# Nanobody design against an ABM domain-containing protein from Pseudomonadota

Target sequence: MDDFYVLAVLYAKPGREAELREKLRAVVEPSRCDAGNLRYELFEQKDDPRRFVFVEHWENPAAQEAHHTQSEHIRRFQEDGSDAVERVELFYRMTLVS

Starting nanobody, numbered sequentially rather than by an antibody scheme: QVQLQESGGGLVQPGGSLRLSCAASGFDIGEVMMSWVRQAPGEGREWVSSIFQPLGLRFYAKSVKGRFTIARDNVKNTLYLLMDSLKSDDTAVYYCAKDRGLRKDEFDSWGQGTQVTVSS

Predicted complex (target, then binder):
């Protein structure tokens, strides 16, 4: 099986947490409809509202690549929402162990 | 082994444009965060831009935002920096850097650099 998981952590610019939350939320449901998506979830850290976490599951690497390069909802986020992101804190591509 | 080779620098007038290239081997640039960093004479290294696969995120230093564009070609395994509206303050050696993906100032590999000089 070529399936894999993604853990990604984004950190919002100070004072732009609510803006980033709404813009990230807007990509969730459309991303669940992208070909090859098995799981796409957005979390906010309880102790730091600037920190957002994605947990994703994809059938194969090509599906995730197409999601990033071809999906309109991702393109719109890049144009409109990405300015609210101060940094990416973490990115792991993972395989399930158990 | 990891190798990064920058090219495309040169002498250009203010307001001009350049495209820098960074050929990578020994790893897949699509699997990591890639960055451009520059160093002006007598200065420390300054982060310029990073590209990160998830969400197609691209990040720019305030000093270059709107003028520079980071891009990559996964087939050629090559990172680019498209520089427009160049200013004298952009004069520096530009390095391509392989990032660990944890912090933008933590690089584990970079190339030998390419000189960009902006003068009238």
């Amino acid at each position: 099986m070529d399936d894999f998981y993604v853990l990604a952590v984004l950190y919002a610019k100070p004072g732009r947490e609510a803006e980033l939350r709404e813009k990230l939320r807007a990509v969730v449901e459309p991303s669940r409809c992208d070909a090859g998506n098995l799981r796409y979830e957005l979390f906010e850290q309880k102790d730091d509202p600037r920190r957002f976490v994605f947990v994703e599951h994809w059938e194969n690497p090509a599906a995730q690549e197409a999601h990033h390069t071809q999906s309109e909802h991702i393109r719109r986020f890049q144009e409109d929402g990405s300015d609210a992101v101060e940094r990416v804190e973490l990115f792991y591509r993972m395989t399930l162990v158990s | 082994q990891v190798q990064l080779q920058e090219s495309g620098g040169g002498l250009v007038q203010p307001g001009g444009s350049l495209r820098l290239s960074c050929a990578a081997s020994g790893f897949d640039i699509g699997e990591v965060m890639m960055s451009w960093v520059r160093q002006a004479p007598g200065e420390g290294r300054e982060w310029v831009s990073s590209i990160f696969q998830p969400l197609g995120l691209r990040f720019y230093a305030k000093s270059v935002k709107g003028r520079f564009t980071i891009a990559r070609d996964n087939v050629k395994n090559t990172l680019y920096l498209l520089m427009d509206s160049l200013k004298s303050d952009d004069t520096a050696v530009y390095y391509c850097a392989k990032d660990r993906g944890l912090r933008k100032d933590e690089f584990d590999s970079w190339g030998q650099g390419t000189q960009v000089t902006v003068s009238s």

All structures were computer models, and the effects on binding were predicted from them, not measured.

## The binder's CDR2 loop

Round 1 made the changes Q53W, L57Y and F59V in the starting design, the first template, whose contacts were unknown because it could not be placed reliably on the target. The predicted call was reduced binding. The variant's placement was also uncertain, so no contacts explained the result.

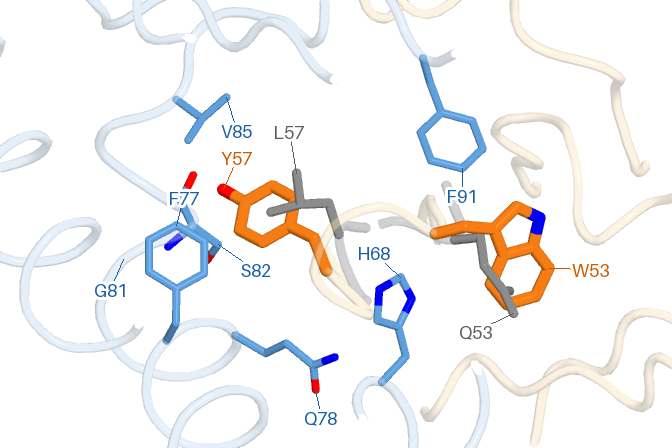
L57Y and Q53W near target His68, Phe77 and Phe91, with old side chains gray, new ones orange and target residues blue. In every panel, a dashed line is a polar contact in that particular model; the description keeps to bonds found in a majority of the models.

Round 2 combined P54K, L55V and F59Y, again at positions without known contacts. The computed verdict was destabilizing for binding. No dependable binding mode emerged, and the starting design remained the template.

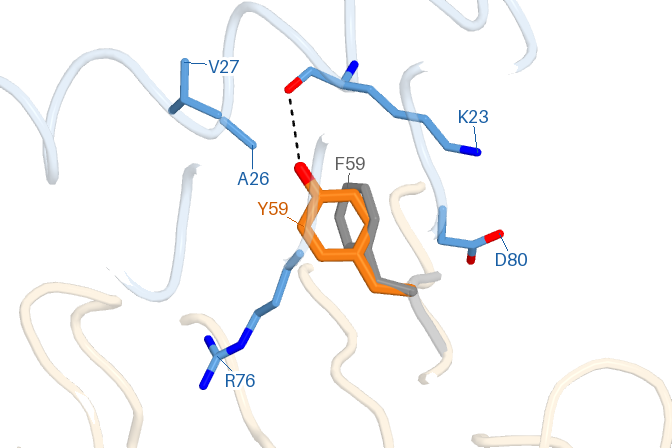
F59Y near target Lys23, Val27 and Arg76, with the old binder laid onto the new pose.

Round 3 changed only binder Phe59, through F59W. In the models, this variant looked like a better binder, and it became the template. Trp59 lay against target Val85 and hydrogen-bonded to its backbone. Tryptophan offers both a broad ring and an NH donor, which may have helped settle the loop in one place.

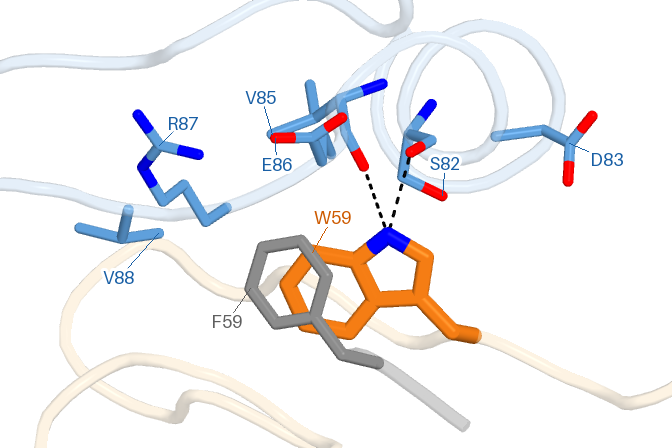
F59W beside target Val85, Glu86, Arg87 and Val88.

Round 4 brought R58K and W59F in CDR2 and K104R in CDR3. Arg58 had grazed target Gln78 and Ser82, Trp59 had held target Val85, and Lys104 had hydrogen-bonded to the backbone of target Glu86. The predicted effect was to strengthen binding, and all three changes were carried forward.

Phe59 spread along target Val85, Glu86, Arg87 and Val88, Arg104 kept the backbone bond, and Lys58 had no lasting contact. Binder Leu55 left target Ala8, and framework Lys65 came near the like-charged target Lys13. Since Phe59 merely restored the starting residue, one or both of the other changes probably mattered, though their contacts did not show how.

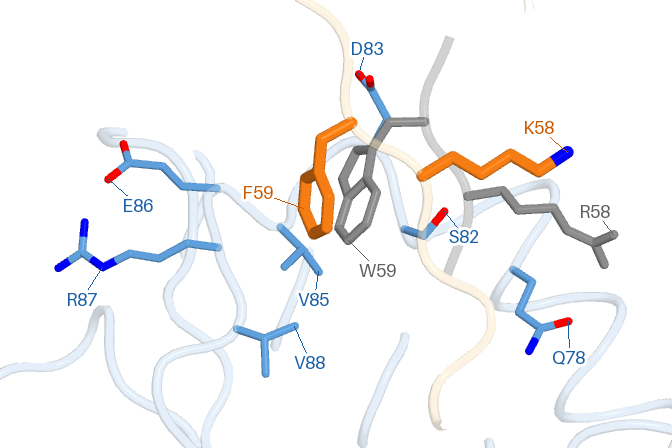
W59F and R58K near target Gln78, Ser82 and Val85 through Val88.

## Around target Phe91

Round 5 introduced P54W, L57W and R104N. Pro54 had rested on target Phe91, Leu57 had brushed target Leu10, Phe77, Ser82, Val85 and Val88, and Arg104 had bonded to the target's Glu86 backbone. The prediction was greatly reduced binding. The nanobody no longer had a reliable placement, perhaps because two bulky rings crowded the loop or the shorter asparagine could not reach the backbone.

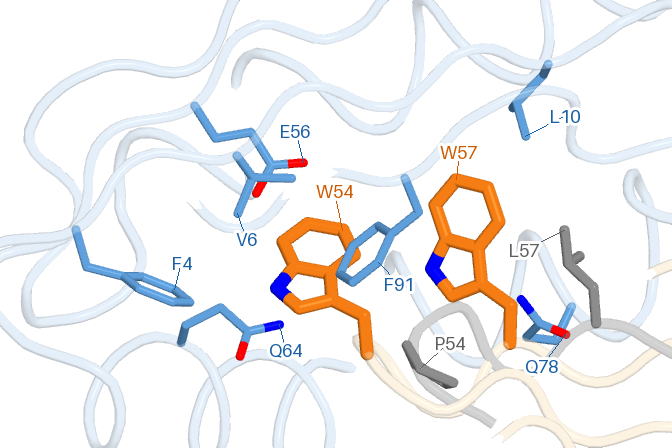
L57W and P54W near target Leu10, Glu56, Gln78 and Phe91.

In round 6, F52G removed a binder ring that had leaned on target Val88 and Phe91. The modelled verdict was strongly destabilizing for binding. Gly52 made no steady contact, and the nanobody shifted. Its Gln53 gained target His68 and Phe91, but its Leu55 lost target Val88 and Phe91, and its Leu102 lost target Leu90. Phe52 therefore seemed to brace a wider hydrophobic patch.

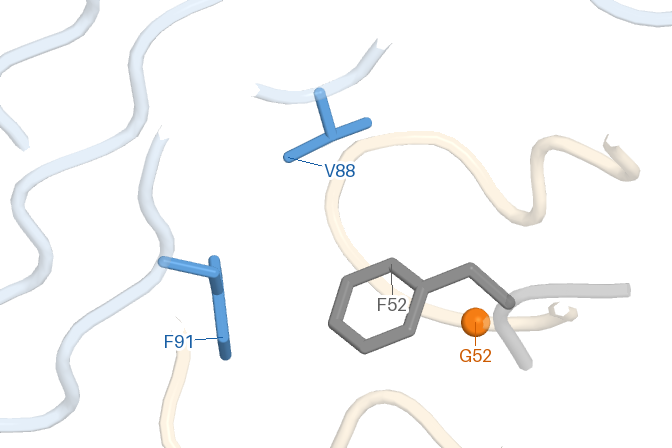
F52G beside target Val88 and Phe91.

Round 7 tried Q53S, P54L and R104P. Gln53 had lacked a steady partner, while Pro54 had met target Phe91 and Arg104 the backbone of target Glu86. The variant was predicted to be a worse binder than the template.

In a shifted pose, the Ser53 backbone bonded to target His68, Leu54 reached target Ala8, Leu10 and Phe91, and binder Gly30 and Glu31 engaged target Arg93. Pro104, which cannot donate a hydrogen bond, only skimmed target Val88, and binder Leu55 and Phe59 gave up some packing. The losses apparently outweighed the gains.

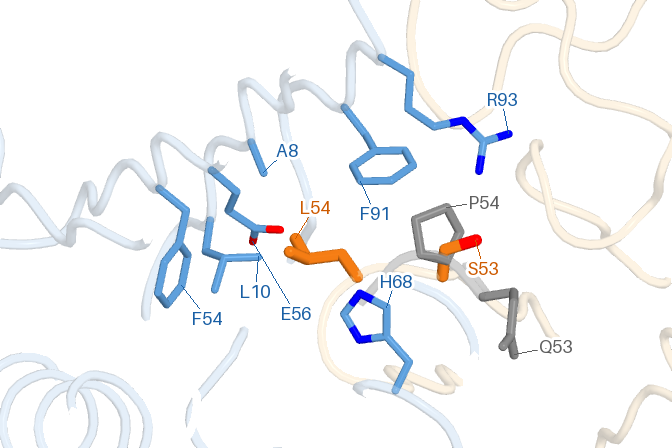
P54L and Q53S near target Ala8, Leu10, His68 and Phe91, with the old binder laid onto the new pose.

Round 8 used P54D to put a negative charge where proline had touched target Phe91. Its computed effect was to weaken binding sharply. Asp54 hydrogen-bonded to target His68 and still touched Phe91, but sat close to target Glu56. The pose moved, and binder Arg104 lost its backbone bond. Repulsion between the two carboxylates was a likely cause.

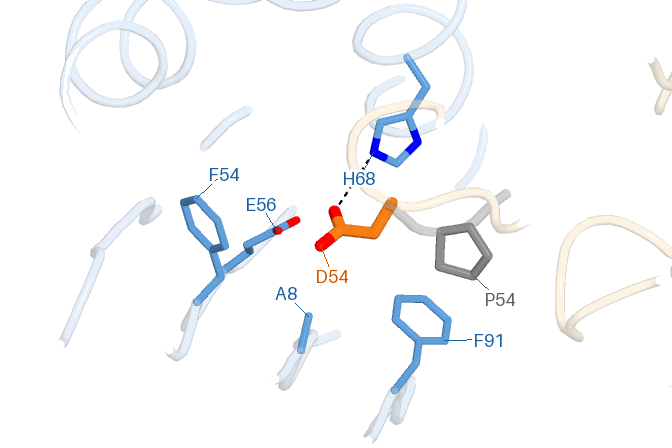
P54D near target Glu56, His68 and Phe91, with the old binder laid onto the new pose.

Round 9 looked at L55T. Leu55 had nestled against target Val88 and Phe91, with its backbone bonded to target Gln78. The predicted call was reduced binding. Thr55 kept Phe91 but lost Val88, and its backbone bonded to target His68 instead. The smaller, more polar side chain probably covered this hydrophobic surface less well.

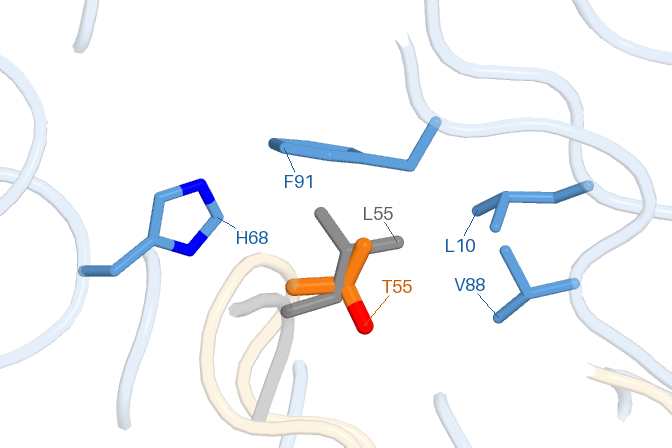
L55T among target Leu10, His68, Val88 and Phe91.

## CDR2 and CDR3 along the target's strand

Round 10 joined F52L, L55T and R104H. Phe52 and Leu55 had shared target Val88 and Phe91, and Arg104 had bonded to target Glu86. The computed verdict was heavily destabilizing for binding. No trustworthy pose remained. The drop exceeded that of L55T alone, suggesting an added cost from losing the ring, the arginine or both.

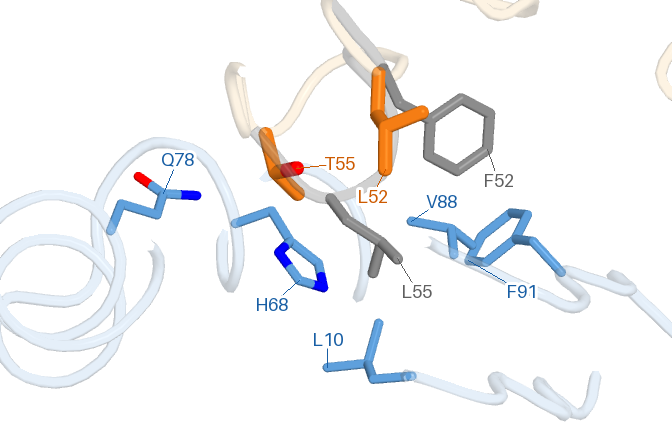
L55T and F52L near target Gln78, Val88 and Phe91, with the variant laid onto the earlier design's pose.

Round 11 made P54L, G56K and L102R. Pro54 had contacted target Phe91, Gly56 had lightly touched target Gln78, and CDR3's Leu102 had covered target Val88 and Leu90. The modelled variant looked like a far worse binder than the template. Its position was unresolved. Putting a charge against the strand's hydrophobic residues may have hurt, as may losing a flexible glycine.

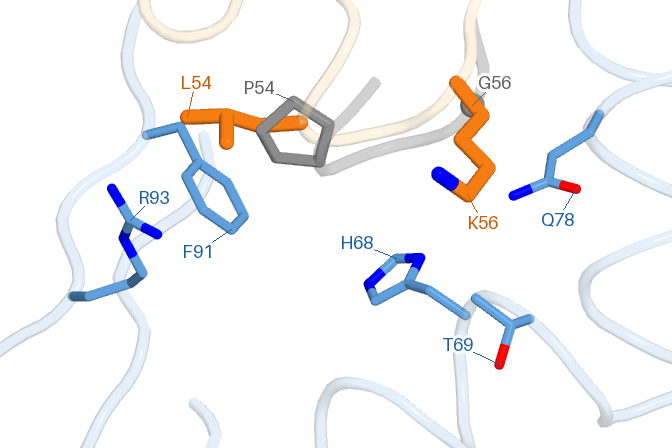
P54L and G56K near target His68, Gln78, Phe91 and Arg93.

In round 12, Q53R replaced a binder glutamine that had no consistent target contact. It was predicted to weaken binding greatly. The variant could not be placed with confidence, so contacts gave no explanation. Even a seemingly idle position was not free to take a long, charged side chain.

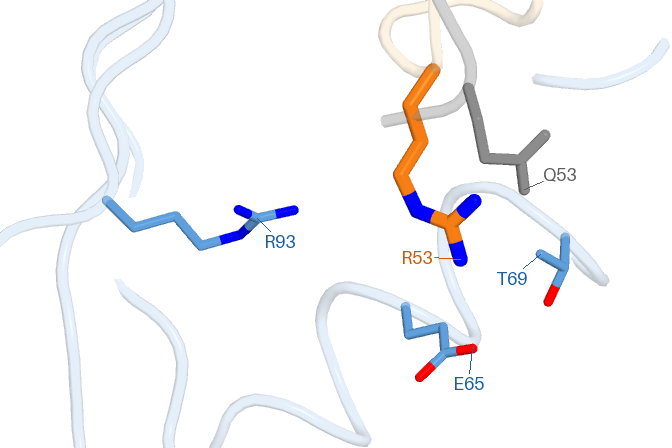
Q53R near target Glu65, Thr69 and Arg93, with the variant laid onto the earlier design's pose.

Round 13 examined F59N, L102P and R104K. Phe59 had lined target Val85 through Val88, Leu102 had covered target Val88 and Leu90, and Arg104 had bonded to target Glu86. The predicted call was much reduced binding, and no clear pose survived. Lysine at 104 had made the same bond earlier, so the loss of the two hydrophobic side chains was the likelier cause.

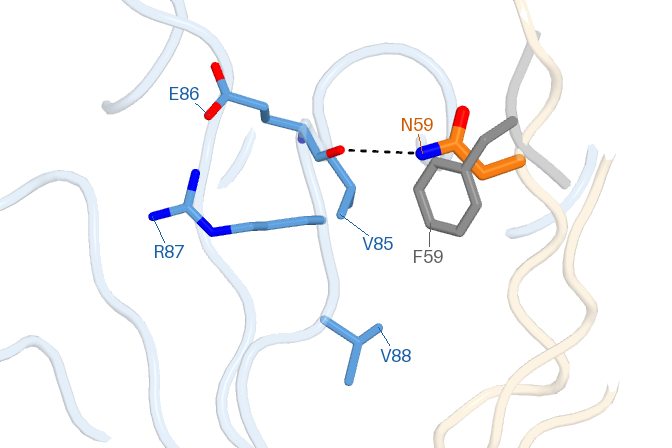
F59N beside target Val85, Glu86, Arg87 and Val88.

## Binder position 54 and its neighbours

Round 14 combined P54M, L55G and F59L. Between them, the old residues had contacted target Gln78, Phe91 and Val85 through Val88. The modelled verdict was severely destabilizing for binding. With no credible placement, the cause stayed uncertain, though glycine would have removed Leu55's hydrophobic surface and loosened the loop.

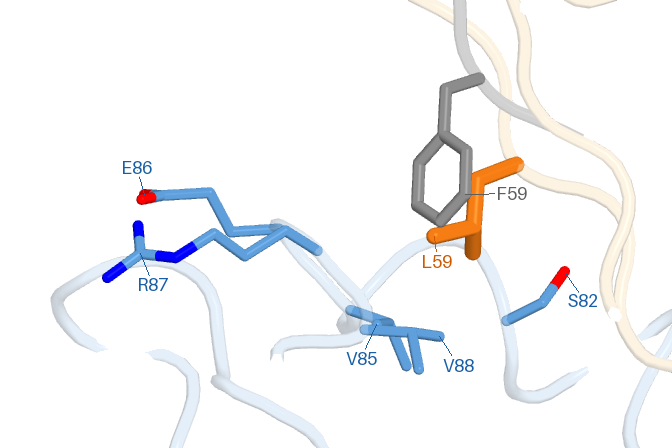
F59L near target Ser82 and Val85 through Val88.

Round 15 made the single change P54Y, where proline had touched only target Phe91. The variant looked like a better binder in the predictions and became the template.

Tyr54 fitted against the target's Ala8, Leu10, Phe54, Glu56, His68 and Phe91, and hydrogen-bonded to Glu56. Binder Leu55 traded its earlier partners for target Phe77 and a backbone bond to target His68, while binder Leu57 settled onto target Val85. Tyrosine seemed to suit a mostly hydrophobic pocket containing an acid: its ring filled the space, and its hydroxyl could donate to the carboxylate that had presumably repelled aspartate.

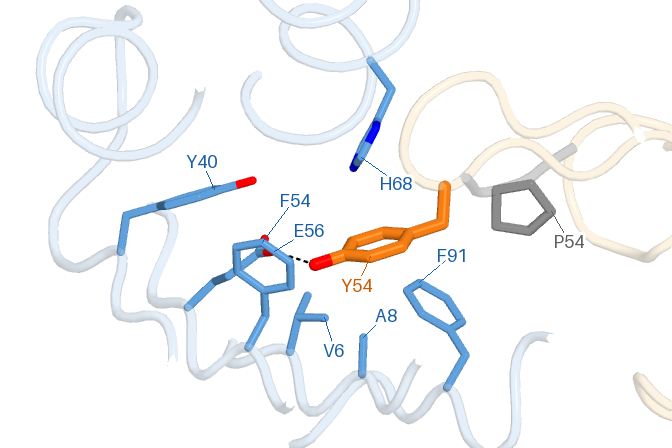
P54Y among target Ala8, Phe54, Glu56, His68 and Phe91.

Round 16 introduced Y54W, L55V and L57F. Tyr54 had filled the pocket, Leu55 had lain against target His68 and Phe77, and Leu57 against target Ser82 and Val85. The computed effect was to weaken binding substantially. The nanobody had no dependable pose, possibly because larger rings on either side of a beta-branched valine no longer fitted the site.

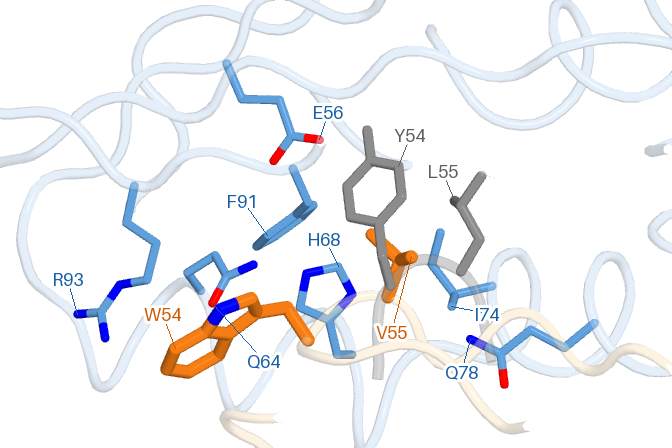
Y54W and L55V near target Glu56, His68, Ile74 and Phe91.

Round 17 looked at Y54F, K58R and L102D. Tyr54 had bonded to target Glu56 within the pocket, Lys58 had rested on target Gln78, and Leu102 on target Val88 and Leu90. The prediction was reduced binding.

The binder's new Phe54 kept the other pocket contacts but lost Glu56, while Arg58 only grazed Gln78 and Asp102 only grazed Val88. New contacts from binder Met33, Gln53 and Leu55 did not compensate. The missing hydroxyl and the lost CDR3 packing were both plausible causes, but neither was tested alone.

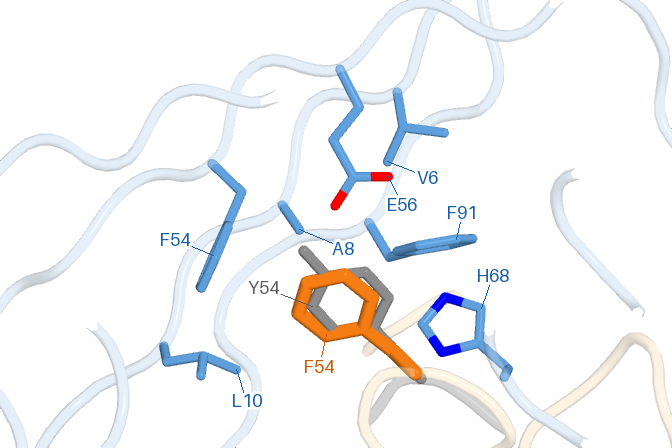
Y54F among target Ala8, Leu10, Phe54, Glu56, His68 and Phe91.

Round 18 tested L57I, at a leucine that had touched target Ser82 and Val85. The computed verdict was destabilizing for binding. Ile57 kept both partners and added target Leu10, and neighbouring binder residues gained contacts with target Val6, Ser82 and Phe91. These contacts did not explain the decline, although branching closer to the backbone may have strained the loop.

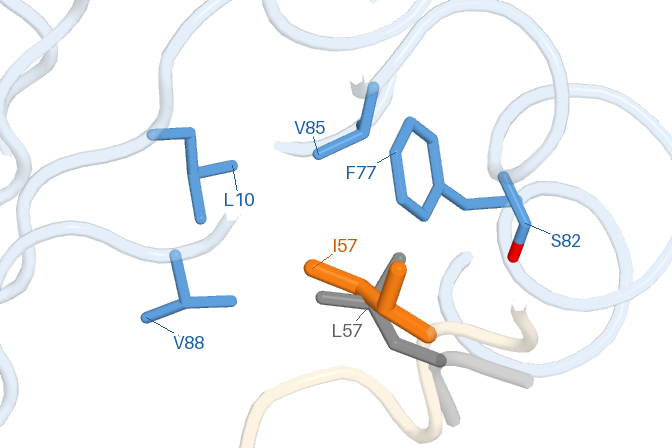
L57I near target Leu10, Phe77, Ser82 and Val85.

Round 19 made Y54W, L57T and F59P. Tyr54 had occupied the pocket, Leu57 had met target Ser82 and Val85, and Phe59 had met target Val85 and Arg87. The variant was predicted to be a far worse binder than the template, and it could not be positioned reliably. Tryptophan may have been too large, while threonine and proline offered less hydrophobic surface than the residues they replaced.

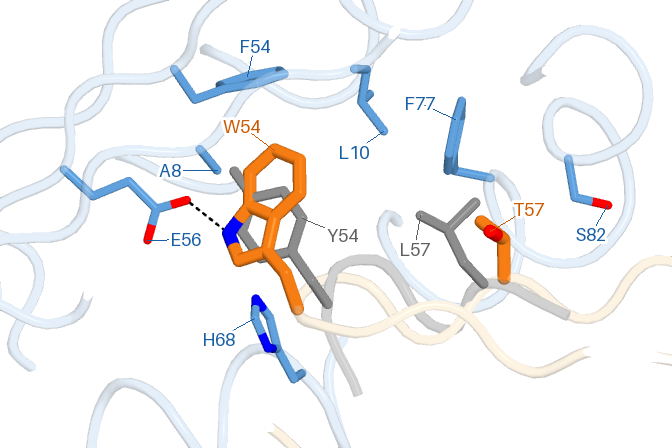
Y54W and L57T near target Leu10, Glu56, His68, Phe77 and Ser82.

## The whole interface

The best design came from round 15 and differed from the start by P54Y, R58K and K104R. It was predicted to bind far better than the starting nanobody, with moderate confidence in the modelled interface.

Final sequence: QVQLQESGGGLVQPGGSLRLSCAASGFDIGEVMMSWVRQAPGEGREWVSSIFQYLGLKFYAKSVKGRFTIARDNVKNTLYLLMDSLKSDDTAVYYCAKDRGLRRDEFDSWGQGTQVTVSS

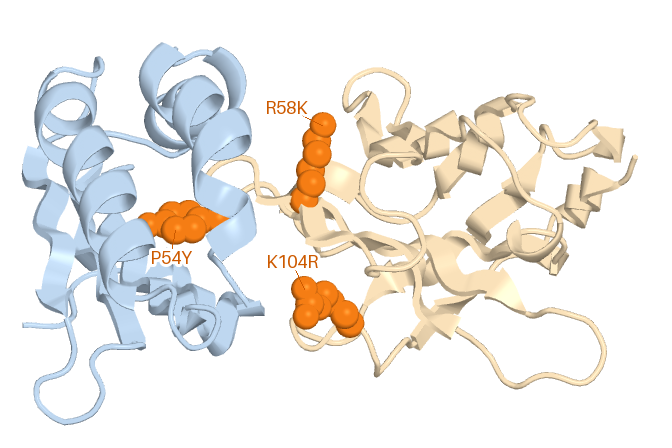
The final complex, with the target pale blue, the binder pale orange and the side chains that differ from the start as orange spheres.

The predictions favored an interface carried mainly by CDR2, with tyrosine at binder position 54 filling the hydrophobic pocket and bonding to target Glu56. Single changes also supported an aromatic Phe52 over target Val88 and Phe91, and leucines at 55 and 57, which ended up against target His68 and Phe77 and target Ser82 and Val85, respectively.

With less direct support, they favored an aromatic residue at binder position 59 beside target Val85, a hydrophobic one at 102 over target Val88 and Leu90, and a long hydrogen-bond donor at 104 for the target's Glu86 backbone. Binder Lys58 rested on target Gln78, and framework Lys65, never varied, formed a salt bridge with target Asp83 despite lying near target Lys13.

The predictions argued against glycine at binder position 52, arginine at 53, an acid at 54, threonine at 55 and isoleucine at 57. Tryptophan at 54, charge at 102 and proline at 59, 102 or 104 also fared poorly, though only alongside other changes. Overall, they favored filling the pocket while preserving the contacts along the target's strand, since extra contacts alone did not ensure better predicted binding.